The target was a di-iron protein from Bacillota, of a family involved in repairing iron-sulfur clusters. Its binding site lay mainly across helices, where hydrophobic side chains were bordered by charged ones.

Target sequence: MKDKQVDWREAPYGEFIDYIVNTHHAYTNQALSELSQLVTTILRVHGSSHPELSKLHRLFHSLKLELEQHFITEEEVVYPLIKQYEKDGSRETLAKAVEVFDQLESEHEGAGDILKEMREITSEYTLPSDACSTFDRTYALLQELETDLFQHIHLENTILHPRLRAELSKGS

Starting minibinder, 67 residues: QLPYLPSMSYVEYMDVYRRFMRRLRRRKRAENGEDGDGEVVMTEDDAEEFWRELMEYFEERERRRRR

Predicted structure:
């Protein structure tokens, strides 16, 4: 048995939420900040030769705004409700949390649509022959962001949220 | 069983997720007679089924890459 791995299907909700915030939200916020500078730089330097970069810049900043707002709602509304439920067992608090996070799940699909369009306009992040290291870094970091988002969203949609729905169903 | 999964892109993940959710919606409609896109969410049993489908996707992708 490995004491390095947590079984999130059974871990306390506060520990699970803290992991998501300190690992995935923290990573994503840092990556979004760096990527904002990178997509702006490659547009400025390479935009005349690469017309797709203007749209990439717009799509990326739409994604950034959506993810940042999503995390604010989770950290300021949803996660405090879940932690309160864990402490006091309030069924009303649990129901409120489920209502809000069920609404938020559709936003994960919206982020997916933006990322899909970004892949389409970049030909699956294929570097042009004249790409500089900044261009290379930008495409690499966008793909790294996708990989982290996959794990992050899987934890929420497939583990955290179904666990909480099951608790609400049991408390009738 | 573990939250850690093989690496894949978010776009790949969402393609599998959307295909699963379409099938789940059809199944719930057949059981309940609902005609709309009403709110369908995963139960724990649904999530376990999705996990298996995701691992099948990953295994098939890895088989194709070895060719």
């Amino acid at each position: 048995m490995k004491d390095k791995q947590v079984d999130w299907r059974e871990a306390p909700y506060g520990e699970f939420i803290d992991y998501i915030v300190n690992t995935h939200h923290a990573y994503t916020n840092q990556a979004l900040s760096e990527l904002s500078q990178l997509v702006t730089t490659i547009l400025r330097v390479h935009g005349s030769s690469h017309p797709e970069l203007s749209k990439l810049h717009r799509l990326f900043h739409s994604l950034k705004l959506e993810l940042e707002q999503h995390f604010i709602t989770e950290e300021e509304v949803v996660y405090p409700l879940i932690k309160q439920y864990e402490k006091d067992g309030s069924r009303e608090t649990l129901a409120k949390a489920v209502e809000v996070f069920d609404q938020l799940e559709s936003e994960h699909e919206g982020a997916g649509d933006i990322l899909k369009e970004m892949r389409e306009i970049t030909s699956e992040y294929t570097l042009p022959s004249d790409a500089c290291s900044t261009f290379d870094r930008t495409y690499a970091l966008l793909q790294e962001l996708e990989t982290d988002l996959f794990q992050h969203i899987h934890l929420e949609n497939t583990i955290l949220h179904p666990r909480l729905r099951a608790e609400l169903s049991k408390g009738s | 069983q573990l939250p850690y999964l093989p690496s894949m892109s978010y776009v790949e993940y969402m393609d599998v997720y959307r295909r699963f959710m379409r099938r789940l919606r059809r199944r719930k409609r057949a059981e309940n007679g609902e005609d709309g896109d009403g709110e369908v969410v995963m139960t724990e049993d649904d999530a376990e089924e999705f996990w298996r489908e995701l691992m099948e996707y990953f295994e098939e992708r890895e088989r194709r890459r070895r060719r």

All structures and binding effects described here came from computation, not experiment. Each variant was made from the best design so far, the incumbent, and compared with it. Mutations were always in the binder.

The first variant put phenylalanine in place of Leu2, asparagine in place of Tyr10, alanine in place of Val11 and threonine in place of Phe50. In helix 1, Tyr10 had nestled among target Leu115, Leu149, Phe150 and Ile153, with Val11 also against Leu115. Leu2 had grazed target Gln5, and Phe50 had met Thr158. The set was predicted to destabilize the complex. No reliable pose emerged, perhaps because so much hydrophobic packing was removed.

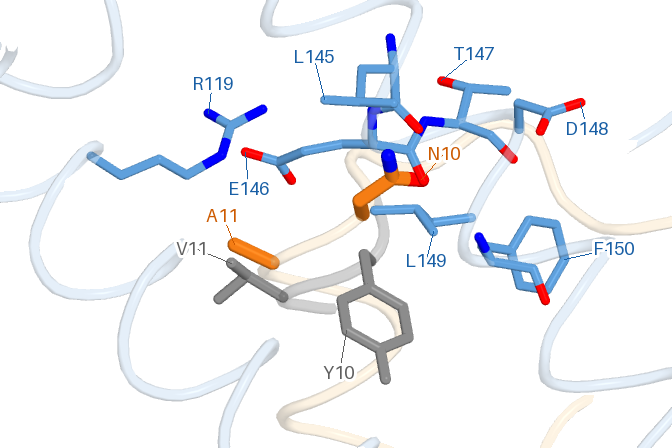
Asparagine in place of Tyr10 and alanine in place of Val11, overlaid on the earlier pose near target Glu146 and Phe150, with old side chains gray, new ones orange and target residues blue. Each close-up shows one of several predicted models, with close polar atoms joined by dashes; some don't hold up in repeat predictions, and the text doesn't count them.

Next came glutamine in place of both Met14 and Arg18, aspartate in place of Glu39 and tyrosine in place of Leu54. In helix 1, Met14 had touched target Glu109 and Arg18 had formed a salt bridge with Asp113; the other two had brushed target Asp102 and His154. This was predicted to be damaging. The binder could not be placed confidently, and losing the arginine's charge may have contributed.

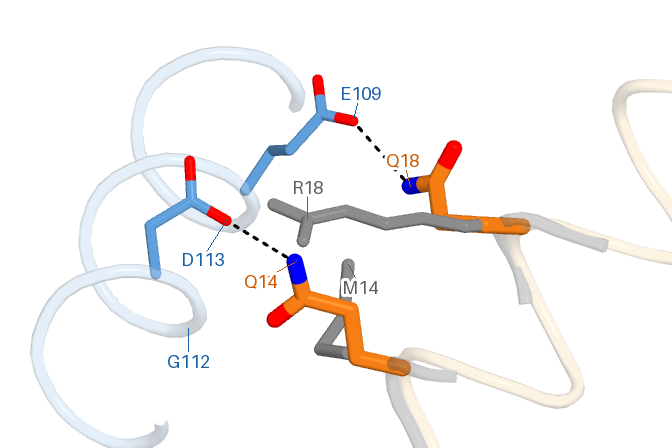
Glutamine in place of Met14 and Arg18, beside target Glu109 and Asp113.

Asparagine in place of Tyr13 changed a helix 1 residue that lay against target Phe150 and His154 and hydrogen-bonded to His154 and Thr158. The mutation was predicted to destabilize the complex. The pose became uncertain, probably because a short amide could not cover the same surface.

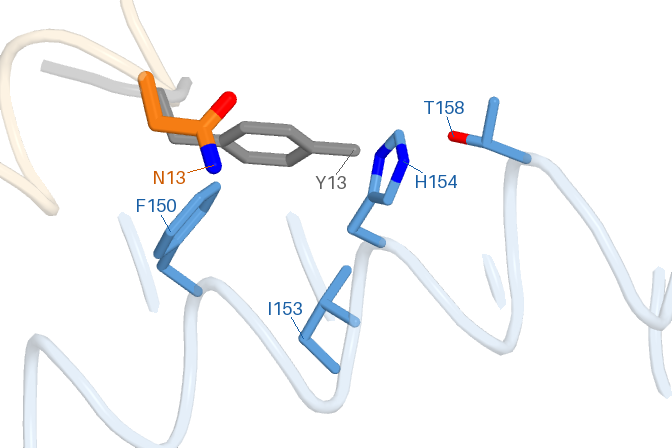
Asparagine in place of Tyr13, overlaid on the earlier pose near target Phe150, His154 and Thr158.

Lysine in place of Tyr10 replaced the ring that sat among target Leu115, Leu149, Phe150 and Ile153, and the hydroxyl bonded to the His108 backbone. It was predicted to be damaging, and no dependable pose remained. Burying a charge in that hydrophobic pocket was likely costly.

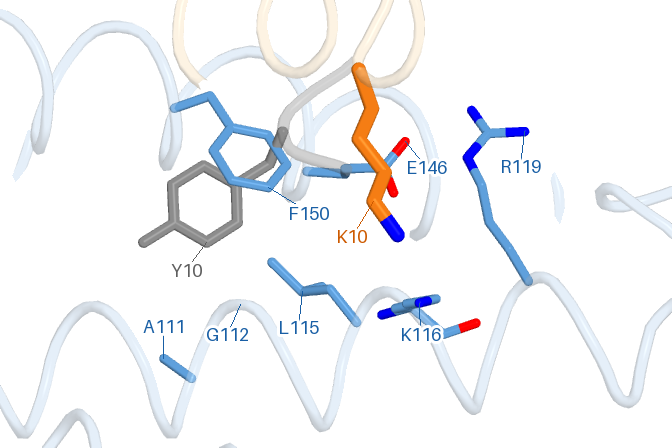
Lysine in place of Tyr10, near target Leu115, Glu146 and Phe150.

Another variant combined histidine in place of Tyr4, asparagine in place of Met8, lysine in place of Arg18 and phenylalanine in place of Leu54. Tyr4 had no regular partner, Met8 rested on target Phe150, Arg18 paired with target Asp113, and Leu54 skimmed target His154. The prediction was a destabilized complex. With no trustworthy pose, the cause could not be traced.

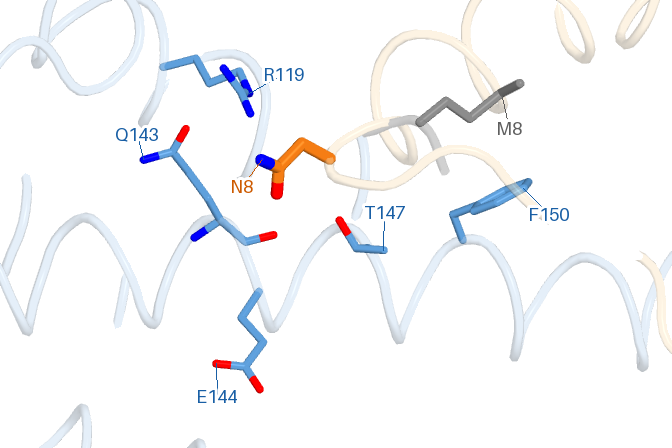
Asparagine in place of Met8, overlaid on the earlier pose near target Thr147 and Phe150.

Threonine in place of Leu5 altered the N-terminal loop where it touched target Phe150 and His154. This was predicted to be advantageous, and the variant became the incumbent. Thr5 held no steady contact, but binder Ser9 and Tyr10 gained contacts with target Glu146, and Tyr13 reached target Ile153. The smaller residue may have let its neighbors settle.

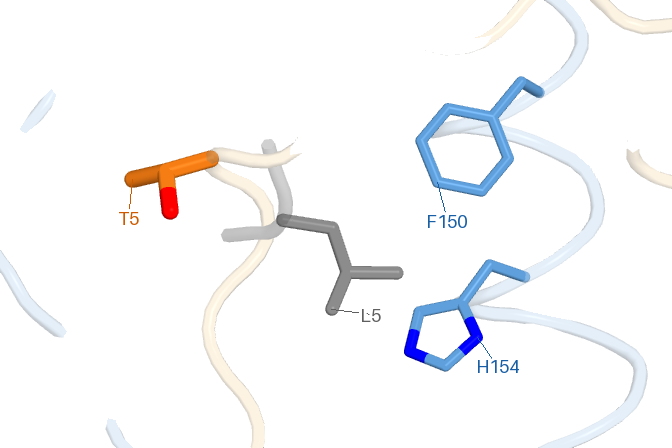
Threonine in place of Leu5, near target Phe150 and His154.

In helix 2, leucine went in place of Glu44, which lay against target Pro162, Arg163 and Ala166. The exchange was predicted to destabilize the complex. Leucine kept those partners, though contacts shifted elsewhere, with losses at target Glu146. A negative charge possibly suited the surroundings of Arg163 better.

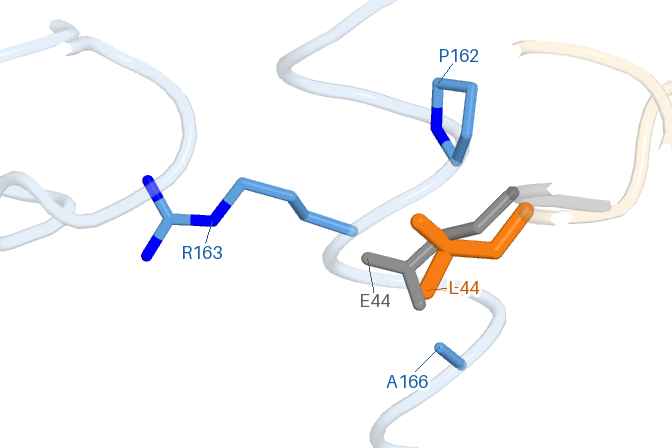
Leucine in place of Glu44, beside target Pro162, Arg163 and Ala166.

Histidine in place of Val41 changed the loop between the helices, where valine had leaned on target Arg165. It was predicted to stabilize the complex greatly and was carried forward. Histidine touched target Asp102 and Arg165 and hydrogen-bonded to Glu105 and Arg165. Its ring, able to donate and accept hydrogen bonds, probably matched this charged patch better.

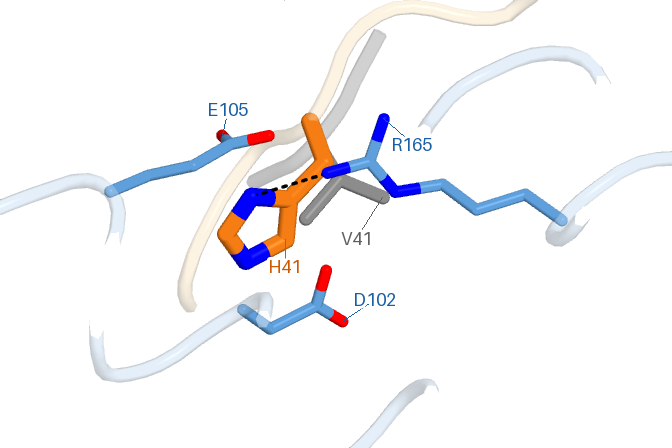
Histidine in place of Val41, among target Asp102, Glu105 and Arg165.

Isoleucine was then tried in place of Tyr13, which still covered target Phe150 and hydrogen-bonded to His154. The mutation was predicted to be severely damaging and left the pose unresolved. Hydrophobicity alone apparently could not substitute for a flat ring bearing a hydroxyl.

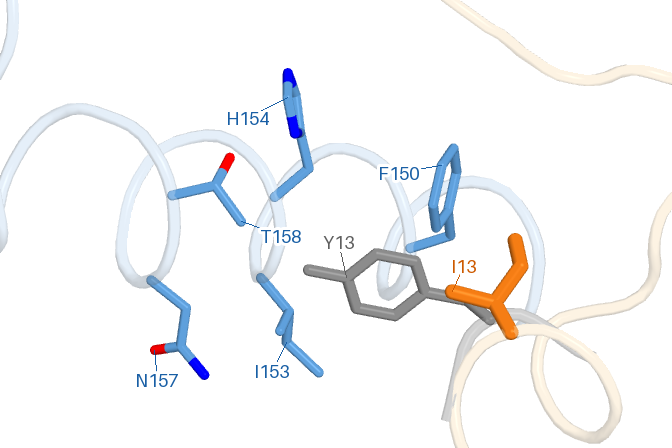
Isoleucine in place of Tyr13, near target Phe150, His154 and Thr158.

Serine in place of Leu2, leucine in place of Pro3, and alanine in place of both Ser7 and Glu44 came together. The three loop residues had touched the target lightly at most, while Glu44 adjoined target Pro162, Arg163 and Ala166. Strong destabilization was predicted. Ser2 and Leu3 made only glancing contacts, and Ala44 scarcely reached target Pro162. That loss was a plausible cause, but was not isolated.

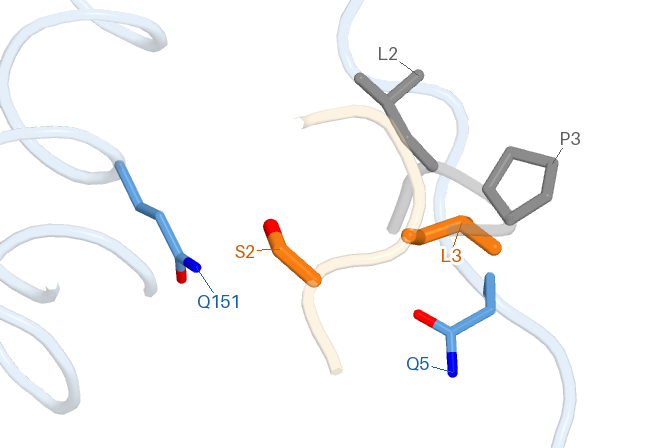
Serine in place of Leu2 and leucine in place of Pro3, near target Gln5 and Gln151, with the old binder overlaid on the new pose.

Tyrosine in place of Trp51, a helix 2 residue resting on target His154, was predicted to be tolerated, and the incumbent stayed. Tyrosine only brushed the histidine, suggesting that the larger ring was not essential.

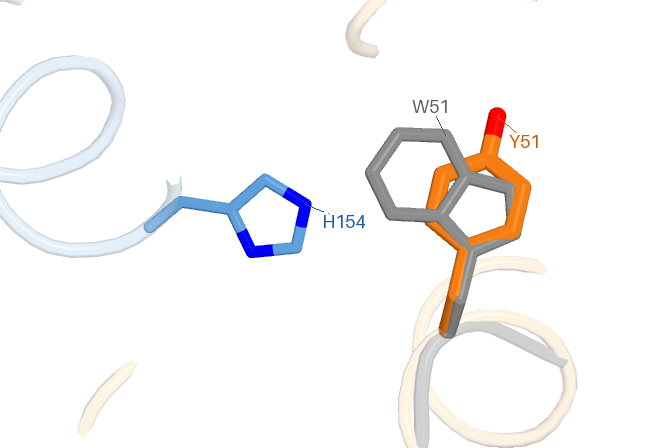
Tyrosine in place of Trp51, beside target His154.

The next variant carried methionine in place of Leu2, threonine in place of Pro3, glutamate in place of Tyr4 and leucine in place of Tyr10. The first three had made little or no contact, whereas Tyr10 filled the hydrophobic pocket and bonded to the target's His108 backbone. The combination was predicted to stabilize the complex, and all four were kept. Met2 met target Arg9 and Ile159 and made a backbone hydrogen bond to His154. Thr3 lay against target Asp7 and Trp8, Glu4 grazed target Gln5, and Leu10 occupied the pocket without the His108 bond. The newly engaged N-terminus may have helped, though no single mutation could be credited.

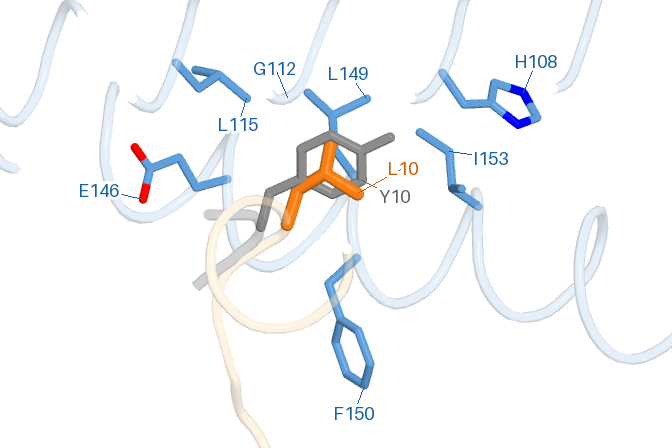
Leucine in place of Tyr10, among target Leu115, Leu149, Phe150 and Ile153.

Lysine in place of Glu44 reversed the charge beside target Arg163 and Ala166. This was predicted to be highly damaging. Lysine found no lasting partner, plausibly because the arginine repelled it.

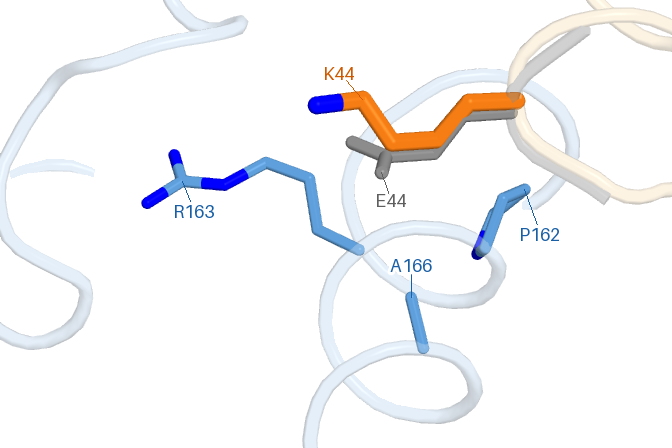
Lysine in place of Glu44, near target Pro162, Arg163 and Ala166.

Tryptophan in place of Glu44 brought a large ring to the same spot and was predicted to destabilize the complex sharply. It touched target Arg9, Ile159, Pro162 and Arg163, while binder Asp15 lost its salt bridge to target Lys116. Added packing seemingly could not make up for the missing carboxylate.

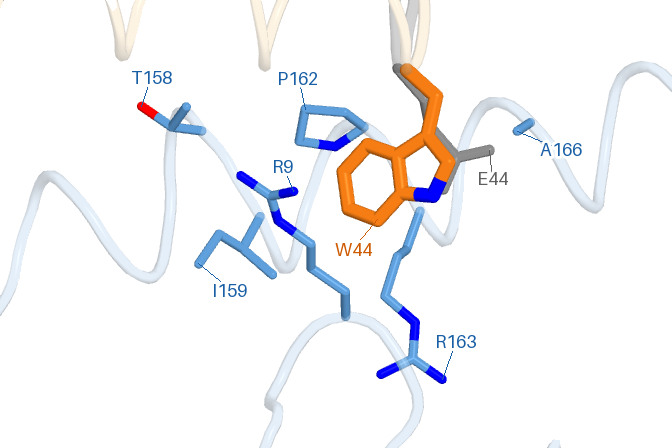
Tryptophan in place of Glu44, among target Arg9, Ile159, Pro162 and Arg163.

Asparagine went in place of Thr3, the loop residue against target Asp7 and Trp8. The change was predicted to be neutral and was not kept. Asparagine made only faint contacts there, so close packing at this position probably mattered little.

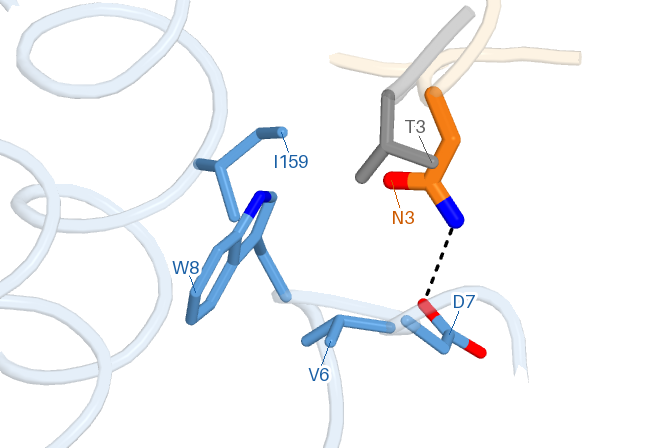
Asparagine in place of Thr3, near target Val6, Asp7, Trp8 and Ile159.

Leucine in place of Ala47 enlarged a helix 2 side chain facing target Thr158. It was predicted to be very damaging. Leucine also reached target Pro162, but binder Tyr13 lost its hydrogen bond to Thr158, and binder Met14 and Glu44 lost contacts too. The bulk may have wedged the surfaces apart.

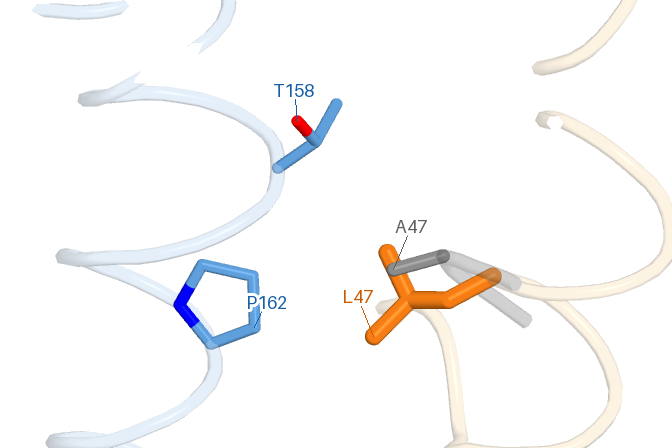
Leucine in place of Ala47, beside target Thr158 and Pro162.

A further variant had aspartate in place of both Ser9 and Glu39, tyrosine in place of Leu10 and asparagine in place of Tyr13. Ser9 had touched target Glu146, Glu39 sat near the like charge of target Asp102, and Leu10 and Tyr13 both met target Phe150. The set was predicted to destabilize the complex severely, and no convincing pose was found. Asparagine at position 13, already unfavorable alone, was the likeliest contributor.

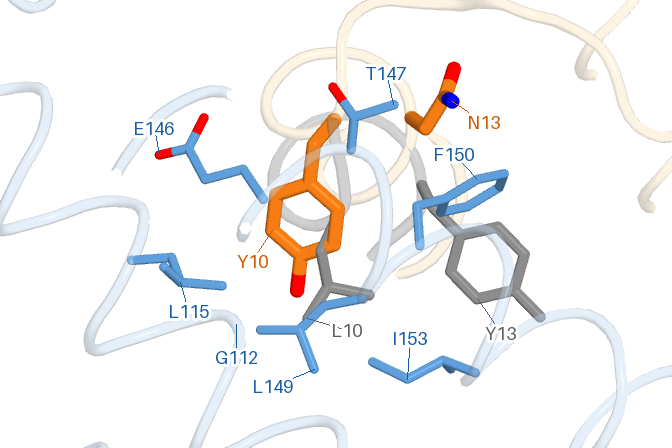
Tyrosine in place of Leu10 and asparagine in place of Tyr13, near target Leu115, Phe150 and Ile153.

The best design overall carried Met2, Thr3, Glu4, Thr5, Leu10 and His41, and was predicted to form a far more stable complex than the start. In its confidently modelled interface, Thr5 touched target Phe150 and His154, and His41 hydrogen-bonded to target Asp102.

Final sequence: QMTETPSMSLVEYMDVYRRFMRRLRRRKRAENGEDGDGEVHMTEDDAEEFWRELMEYFEERERRRRR

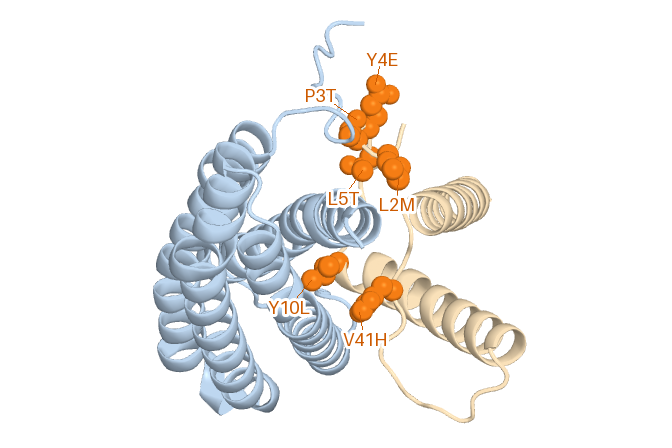
The whole final complex, with the target pale blue, the binder pale orange and side chains that differ from the start as orange spheres.

Overall, the predictions favored a binder anchored around target Phe150 and His154, with leucine or tyrosine in the pocket at binder position 10 and tyrosine at 13. They favored histidine at 41 against the target's charged Asp102, Glu105 and Arg165, glutamate at 44 near target Arg163, and a small residue at 47 facing target Thr158. Threonine was preferred to leucine at 5. Met2 and the salt-bridging Arg18 of the binder had support only from combined mutations, while positions 3 and 51 each tolerated a similar side chain. The predictions argued against lysine in the pocket, loss of the ring at 13, neutral or positive replacements at 44, and added bulk at 47.